Biochemist: The target is a GNAT family acetyltransferase from Streptococcus: MSTSAKFGKCKSVKEDMARLPEGKAKVDKFYVGFWDSSNLVAVMDFVYAYPDEETVFIGLFMVDRIYQGKGIGSQIVTEALAYFAKNFRKARLAYVRGKPQSQYFWEKQGFKPIGSEVKQELYTVAIVEQSLRG

The starting nanobody is: EVQLVESGGGLVQPGGSLTLSCAASGSPIDDFDLAWYRQAPGKKRELVAGITVEGITKYMDSVKGRFTISRDNAKNSVYLQMNSLRAEDTAVYYCTAIDPSLGSGGPRYYWGQGTLVTVSS

Co-folded model of the target and the binder:
């Protein structure tokens, strides 16, 4: 399989306008597309140095439905984490409790619960984290 | 990616009924949880009703017994039946599809543009 990944700014006007804290530059939040030739396979967004200076927070990761279940999501996350490890010691994210497919995916990648949960109107999300090593 | 388009809003008298429809395109809704939110002028957007992939429903207290959410995966659509409407139900109603599945670092919400419901104004 041949997959191209871009780890630069990928702007969506809606996402940019809704997602940046006041005083944070667009340089701190990234939207990345992962491509197989001309086909968009996955997208990821992440914020550097959040919630602390050693951490990258993954806010979104979505794999195109036709590529799901084939291990490509795991490959992309592995590559992204290796990239993040150059400058960060931890990666953090939230996943929805009670949706086994998502929980299994992130735990398989080595993310572990930190004990925090956030209750929302429809969901509870668990906060999970992984140490990054070079 | 899924796109959502609401319809069925309008002007209705108190005690009346409306059915809101939300047509999805771009992706099947089969694997999405679905919900309706509303936002009245000057107020925060609030959850009205939700329905999971498994068909489990949840309603805000003020609409229980009056509103019914349903999904029709074959028609790629979600509906909100609103009965016994009251002035306080006046709002823009938004359909949302929610993908908590594999690959998300948290739930991903897709939103429609909204449809206005006005009760005897």

Structural biologist: Every structure and effect discussed here comes from a computed prediction of the interface, with nothing measured.

Biochemist: Numbering each chain sequentially, what does D33P/L102F do to the nanobody?

Structural biologist: Predicted affinity decreases. Proline removes a charge and restricts the CDR1 backbone, while phenylalanine adds bulk to CDR3. Neither parent nor mutant docks reliably, so contacts cannot explain the decline.

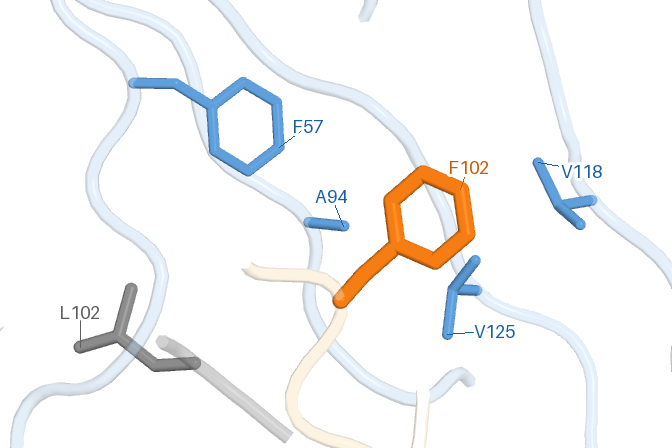
L102F near target Phe57, Ala94 and Val118, with the old binder laid onto the new pose, the old side chain gray, the new one orange and target residues blue. In every panel, a dashed line is a polar contact in that particular model; only those that persist from model to model count as bonds in the text.

Biochemist: What about A35F/R108M?

Structural biologist: It comes out behind the parent in the prediction. CDR1 gains an aromatic ring and CDR3 loses a positive charge, but the nanobody's placement remains uncertain, and neither substitution can be singled out.

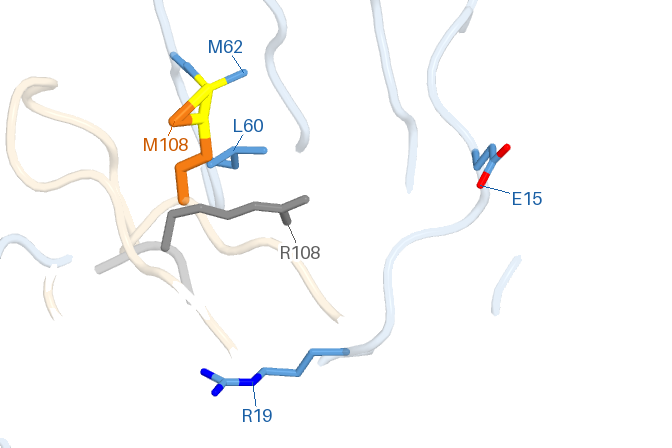
R108M with target Glu15, Arg19, Leu60 and Met62.

Biochemist: And I98F/G103M/G105L, all in CDR3?

Structural biologist: Predicted affinity decreases again. All three side chains grow, and two flexible glycines give way to hydrophobic residues. There is still no dependable pose to interpret.

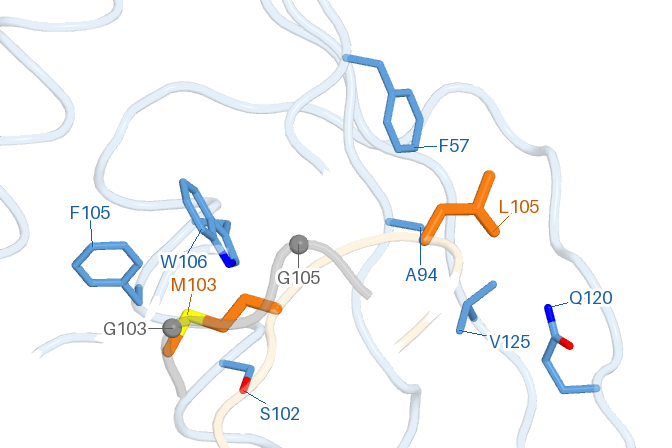
G103M and G105L near target Ala94, Phe105 and Trp106, with the old binder laid onto the new pose.

Biochemist: How does D33E fare?

Structural biologist: The prediction puts it behind. Glutamate keeps the negative charge in CDR1 and extends it by one carbon, but without a settled pose I cannot say why that matters.

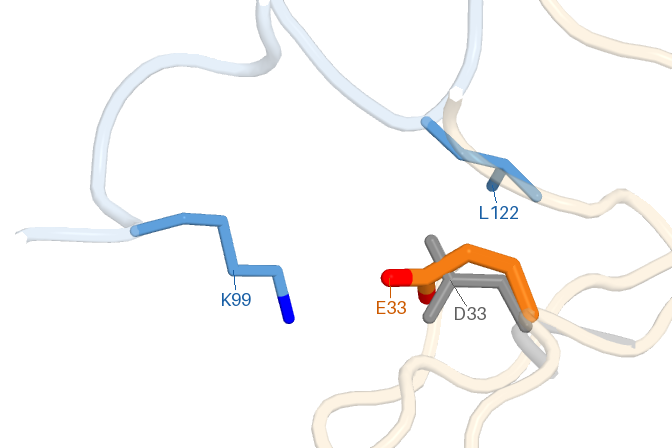
D33E near target Lys99 and Leu122, with the old binder laid onto the new pose.

Biochemist: What happens with P28G?

Structural biologist: Predicted affinity is essentially unchanged. Glycine should loosen CDR1, yet the docking stays unresolved. The starting nanobody remains the parent.

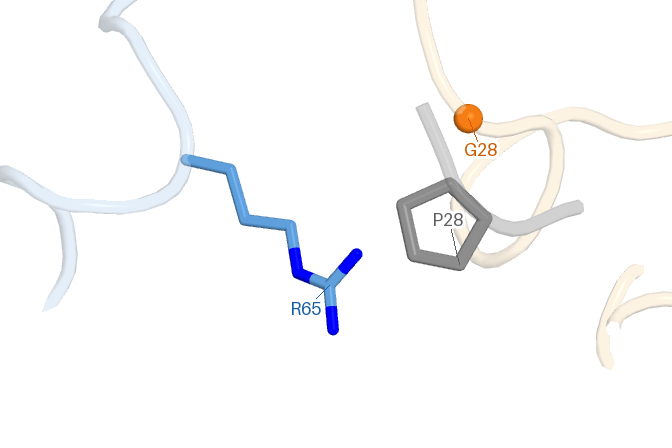
P28G with target Arg65.

Biochemist: And L102G?

Structural biologist: This mutant comes out ahead in the prediction and becomes the parent. A credible pose now appears, in which Gly102 of CDR3 just grazes target Leu60, Phe61 and Met62. Since glycine contributes so little contact itself, I infer that less bulk or more backbone freedom lets the loop settle against that strand.

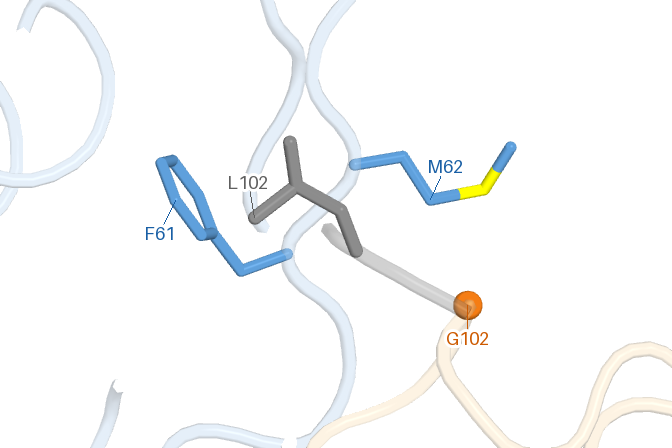
L102G beside target Phe61 and Met62, with the old binder laid onto the new pose.

Biochemist: What does P100T do on that background?

Structural biologist: It comes out about level in the prediction and is set aside. Threonine rests against target Val96, Lys99 and Tyr123 just as proline does, which may explain the tie. Elsewhere, binder Asp33 loses contact with target Tyr123, and binder Ser104 loses a hydrogen bond to the target's Ile58 backbone, at no evident net cost.

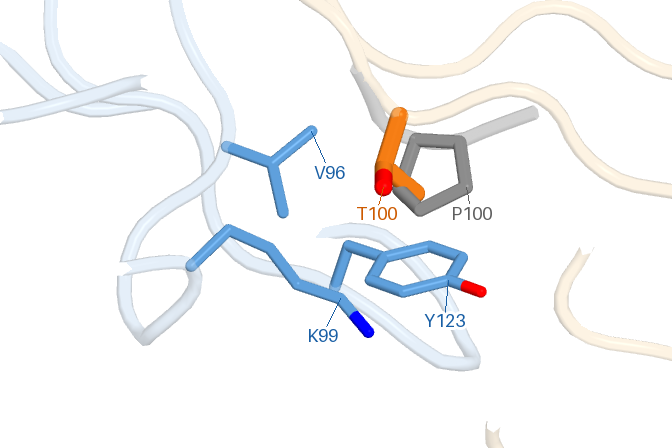
P100T with target Val96, Lys99 and Tyr123.

Biochemist: How about I98K?

Structural biologist: Predicted affinity decreases sharply. The parent's Ile98, in CDR3, lies against target Tyr123, whereas the mutant has no reliable pose. A flexible, charged lysine is probably a poor replacement for a compact hydrophobic group beside that ring.

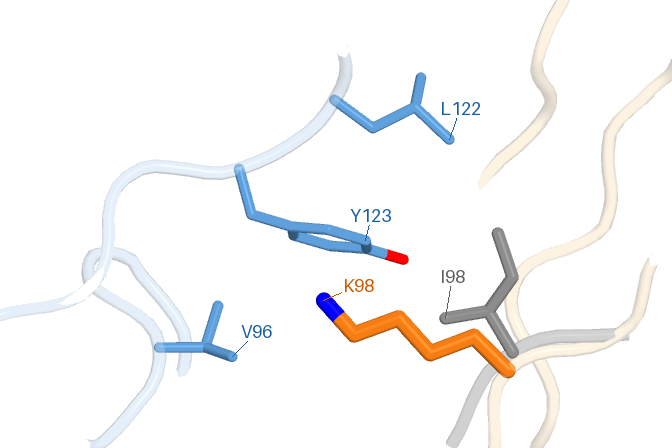
I98K near target Val96, Leu122 and Tyr123, with the mutant laid onto the parent's pose.

Biochemist: What comes of V53T/G102A/G105K?

Structural biologist: It comes out far behind in the prediction, and the docking becomes uncertain. In the parent, Val53 of CDR2 has no consistent target contact, Gly102 makes only glancing ones, and Gly105 forms a backbone hydrogen bond with target Ala94. Lysine might crowd that close approach, though this mutant cannot separate the three effects.

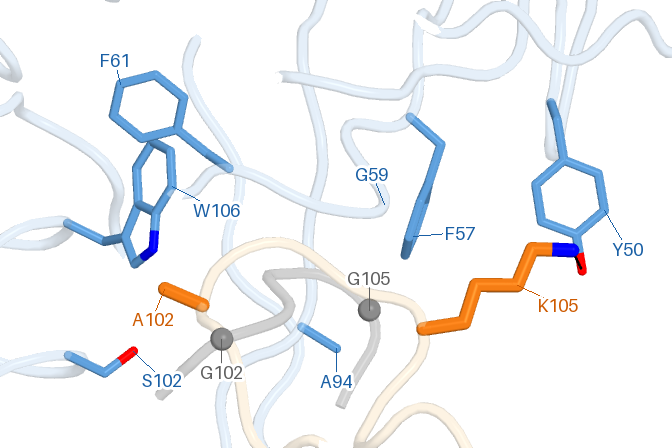
G105K and G102A with target Gly59, Phe61, Ala94 and Trp106.

Biochemist: And P100T/R108Y?

Structural biologist: Predicted affinity increases, and both substitutions pass into the new parent. Thr100 keeps proline's contacts with target Val96, Lys99 and Tyr123. Binder position 108 trades a salt bridge with target Asp16 for tyrosine packing against Leu60 and Met62, while binder Ser104 loses its hold on target Ile58 and Trp106. Because P100T alone is neutral, R108Y probably supplies the gain, perhaps because covering hydrophobic surface is worth more here than the ion pair.

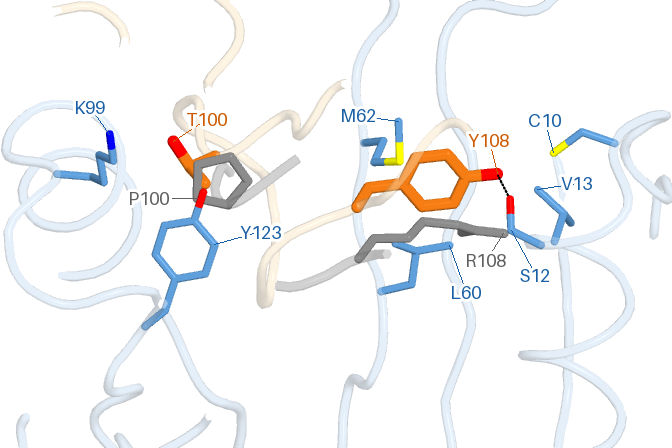
P100T and R108Y with target Leu60, Met62, Lys99 and Tyr123.

Biochemist: What about V53T/G102A/G103L?

Structural biologist: It comes out far ahead in the prediction and takes over as parent. Where Gly103 only brushes the target's aromatic rings, Leu103 nestles against Phe61, Phe105 and Trp106, along with Gln101. Its backbone hydrogen-bonds to the backbone of target Phe61 and to Ser102 and Trp106. Binder position 102 goes from grazing target Ser102 to resting on Met62, which binder Tyr108 gives up. Thr53, like valine, has no steady partner.

Elsewhere, binder Thr100 gains a hydrogen bond to target Lys99, and binder Ser104 bonds to the target's Gly59 backbone and meets Trp106 again. Leucine plausibly anchors the loop in the aromatic cluster, but no mutant isolates its contribution.

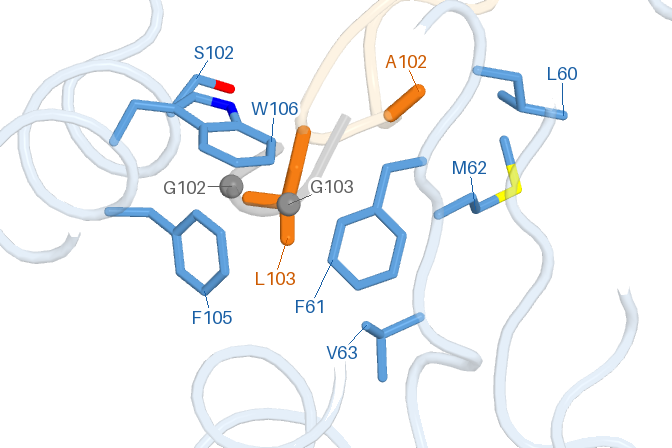
G103L and G102A with target Phe61, Met62, Phe105 and Trp106.

Biochemist: How does G105L/P107F compare?

Structural biologist: There is a large decrease in predicted affinity. The parent's Gly105 forms backbone hydrogen bonds with target Gly59 and Ala94. Leucine loses both, bonding instead to Phe61 and pressing against Ile58, Leu60, Phe61, Leu93, Tyr95 and Trp106. Binder Phe107 retains proline's contacts with target Val96 and Tyr123. Binder Thr100 loses its bond to target Lys99, and binder Ser104 lets go of target Gly59 and Leu93. The added hydrophobic contact apparently cannot repay the disturbed hydrogen bonds.

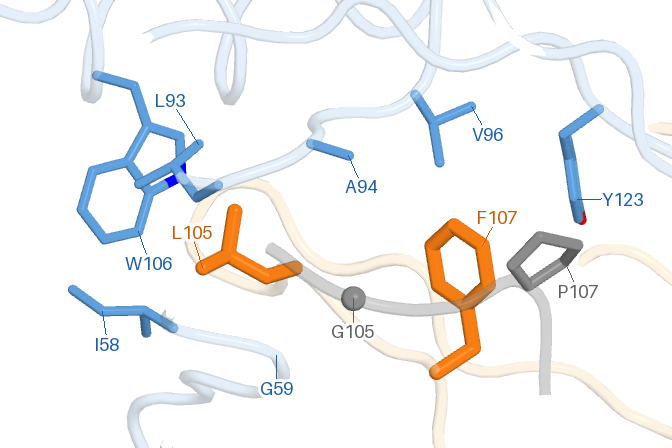
G105L and P107F with target Gly59, Ala94, Val96 and Tyr123.

Biochemist: And T100V/S104D/Y110K?

Structural biologist: The prediction places it far behind. Val100 lacks the hydroxyl of threonine and loses the hydrogen bond to target Lys99, still touching that residue but leaving Val96 and Tyr123. The parent's Ser104 bonds to the backbones of target Gly59 and Phe61; aspartate keeps a bond only to Phe61 and lies against Leu60, Phe61 and Trp106. Binder Gly105 also loses its bond to Gly59, while position 110 has no lasting contact either way. Placing a charge among hydrophobic residues is a likely cost, though the blame may be shared.

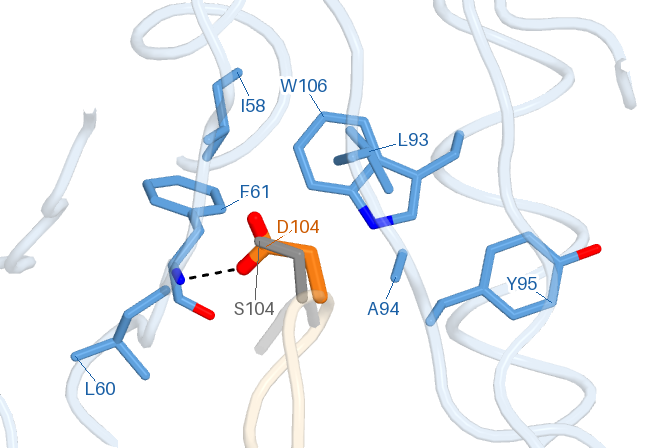
S104D with target Leu60, Phe61, Leu93 and Trp106.

Biochemist: What does S101Q/A102G/G105P do?

Structural biologist: Predicted affinity decreases steeply. Gln101 loses serine's faint contact with target Met62, and Gly102 gives up alanine's packing there, only skimming target Gln101 and Ser102. Pro105 sits against target residues 58 to 61, Leu93 and Trp106, but lacks glycine's hydrogen bonds. Binder Leu103 also loses its bonds to target Phe61 and Ser102 and its packing against Trp106, which suggests the disturbance spreads along the loop.

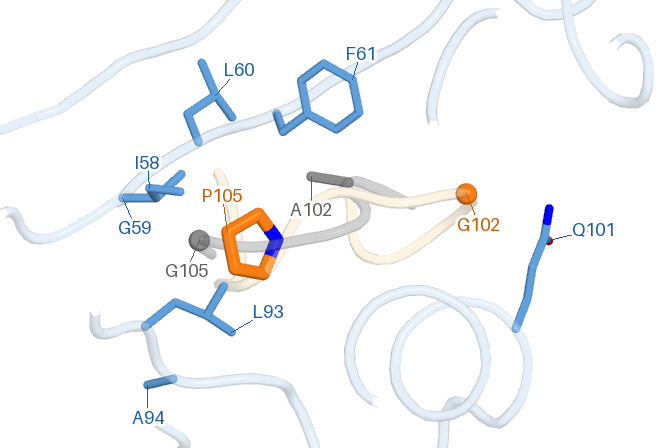
G105P and A102G with target Gly59, Phe61, Ala94 and Gln101.

Biochemist: And G105P by itself?

Structural biologist: It also comes out far behind the parent in the prediction. Proline exchanges glycine's bonds to target Gly59 and Ala94 for contact with Leu60, Phe61, Leu93 and Trp106, and the pose shifts. Binder Gly106 takes over the Ala94 bond, and binder Ala102 moves from target Met62 to Gln101. Binder Leu103 reaches target Val63 but loses its bonds to Phe61 and Ser102.

This substitution alone is therefore enough for a large predicted loss. Proline has no amide hydrogen to donate, but mutants carrying leucine or lysine here also fall behind, so lack of room for a side chain is the likelier common cause.

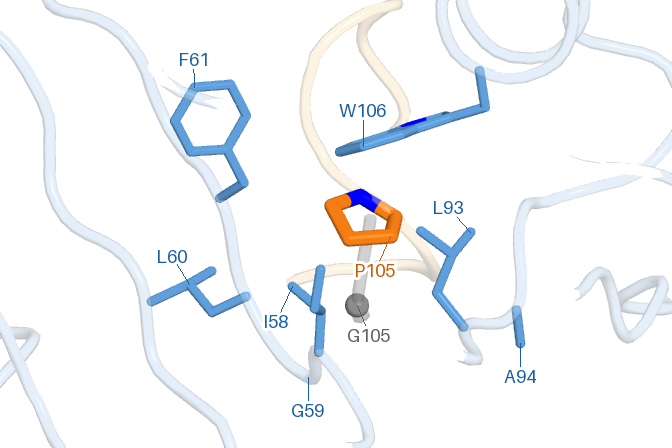
G105P with target Gly59, Leu60, Phe61, Leu93, Ala94 and Trp106.

Biochemist: Which design is best overall?

Structural biologist: The one carrying V53T/P100T/L102A/G103L/R108Y, which has a confidently modelled interface and far higher predicted affinity than the start: EVQLVESGGGLVQPGGSLTLSCAASGSPIDDFDLAWYRQAPGKKRELVAGITTEGITKYMDSVKGRFTISRDNAKNSVYLQMNSLRAEDTAVYYCTAIDTSALSGGPYYYWGQGTLVTVSS

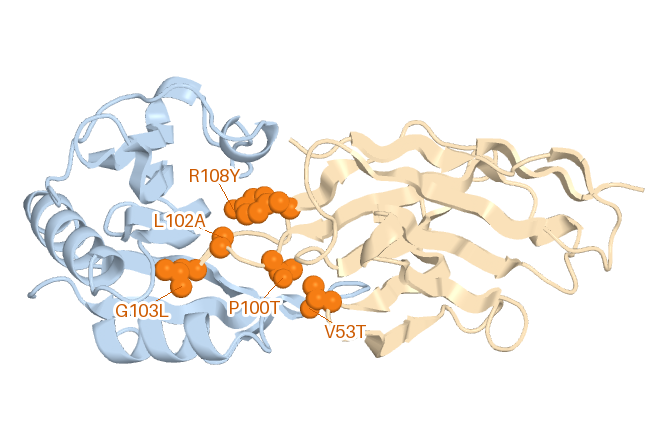
The whole final complex, with the target pale blue, the binder pale orange and side chains that differ from the start as orange spheres.

Biochemist: So what does this target want from a binder?

Structural biologist: The predictions favor a CDR3 whose residues 103 to 105 hydrogen-bond to the target's strand backbone at Gly59, Phe61 and Ala94. In that loop they prefer a small residue at 102, leucine at 103 against target Phe61, Phe105 and Trp106, a small neutral hydrogen-bonding residue at 104, and glycine at 105. Binder Ile98, Thr100 and Pro107 cover the patch around target Val96 and Tyr123, and an aromatic residue at 108 suits target Leu60.

Around that core, binder Asp31 pairs with target Arg65, Asp33 bonds to target Tyr123, Tyr37 and Lys58 bond to target Glu121, and Leu47 lies against target Glu121 and Leu122, although these roles rest mainly on the modelled structure.

The predictions argue against lysine at 98 and proline at 105 and, less directly, against other side chains at 105, bulk at 102 and a charge at 104. They favor extra hydrophobic contact where the loop's backbone hydrogen bonds survive it.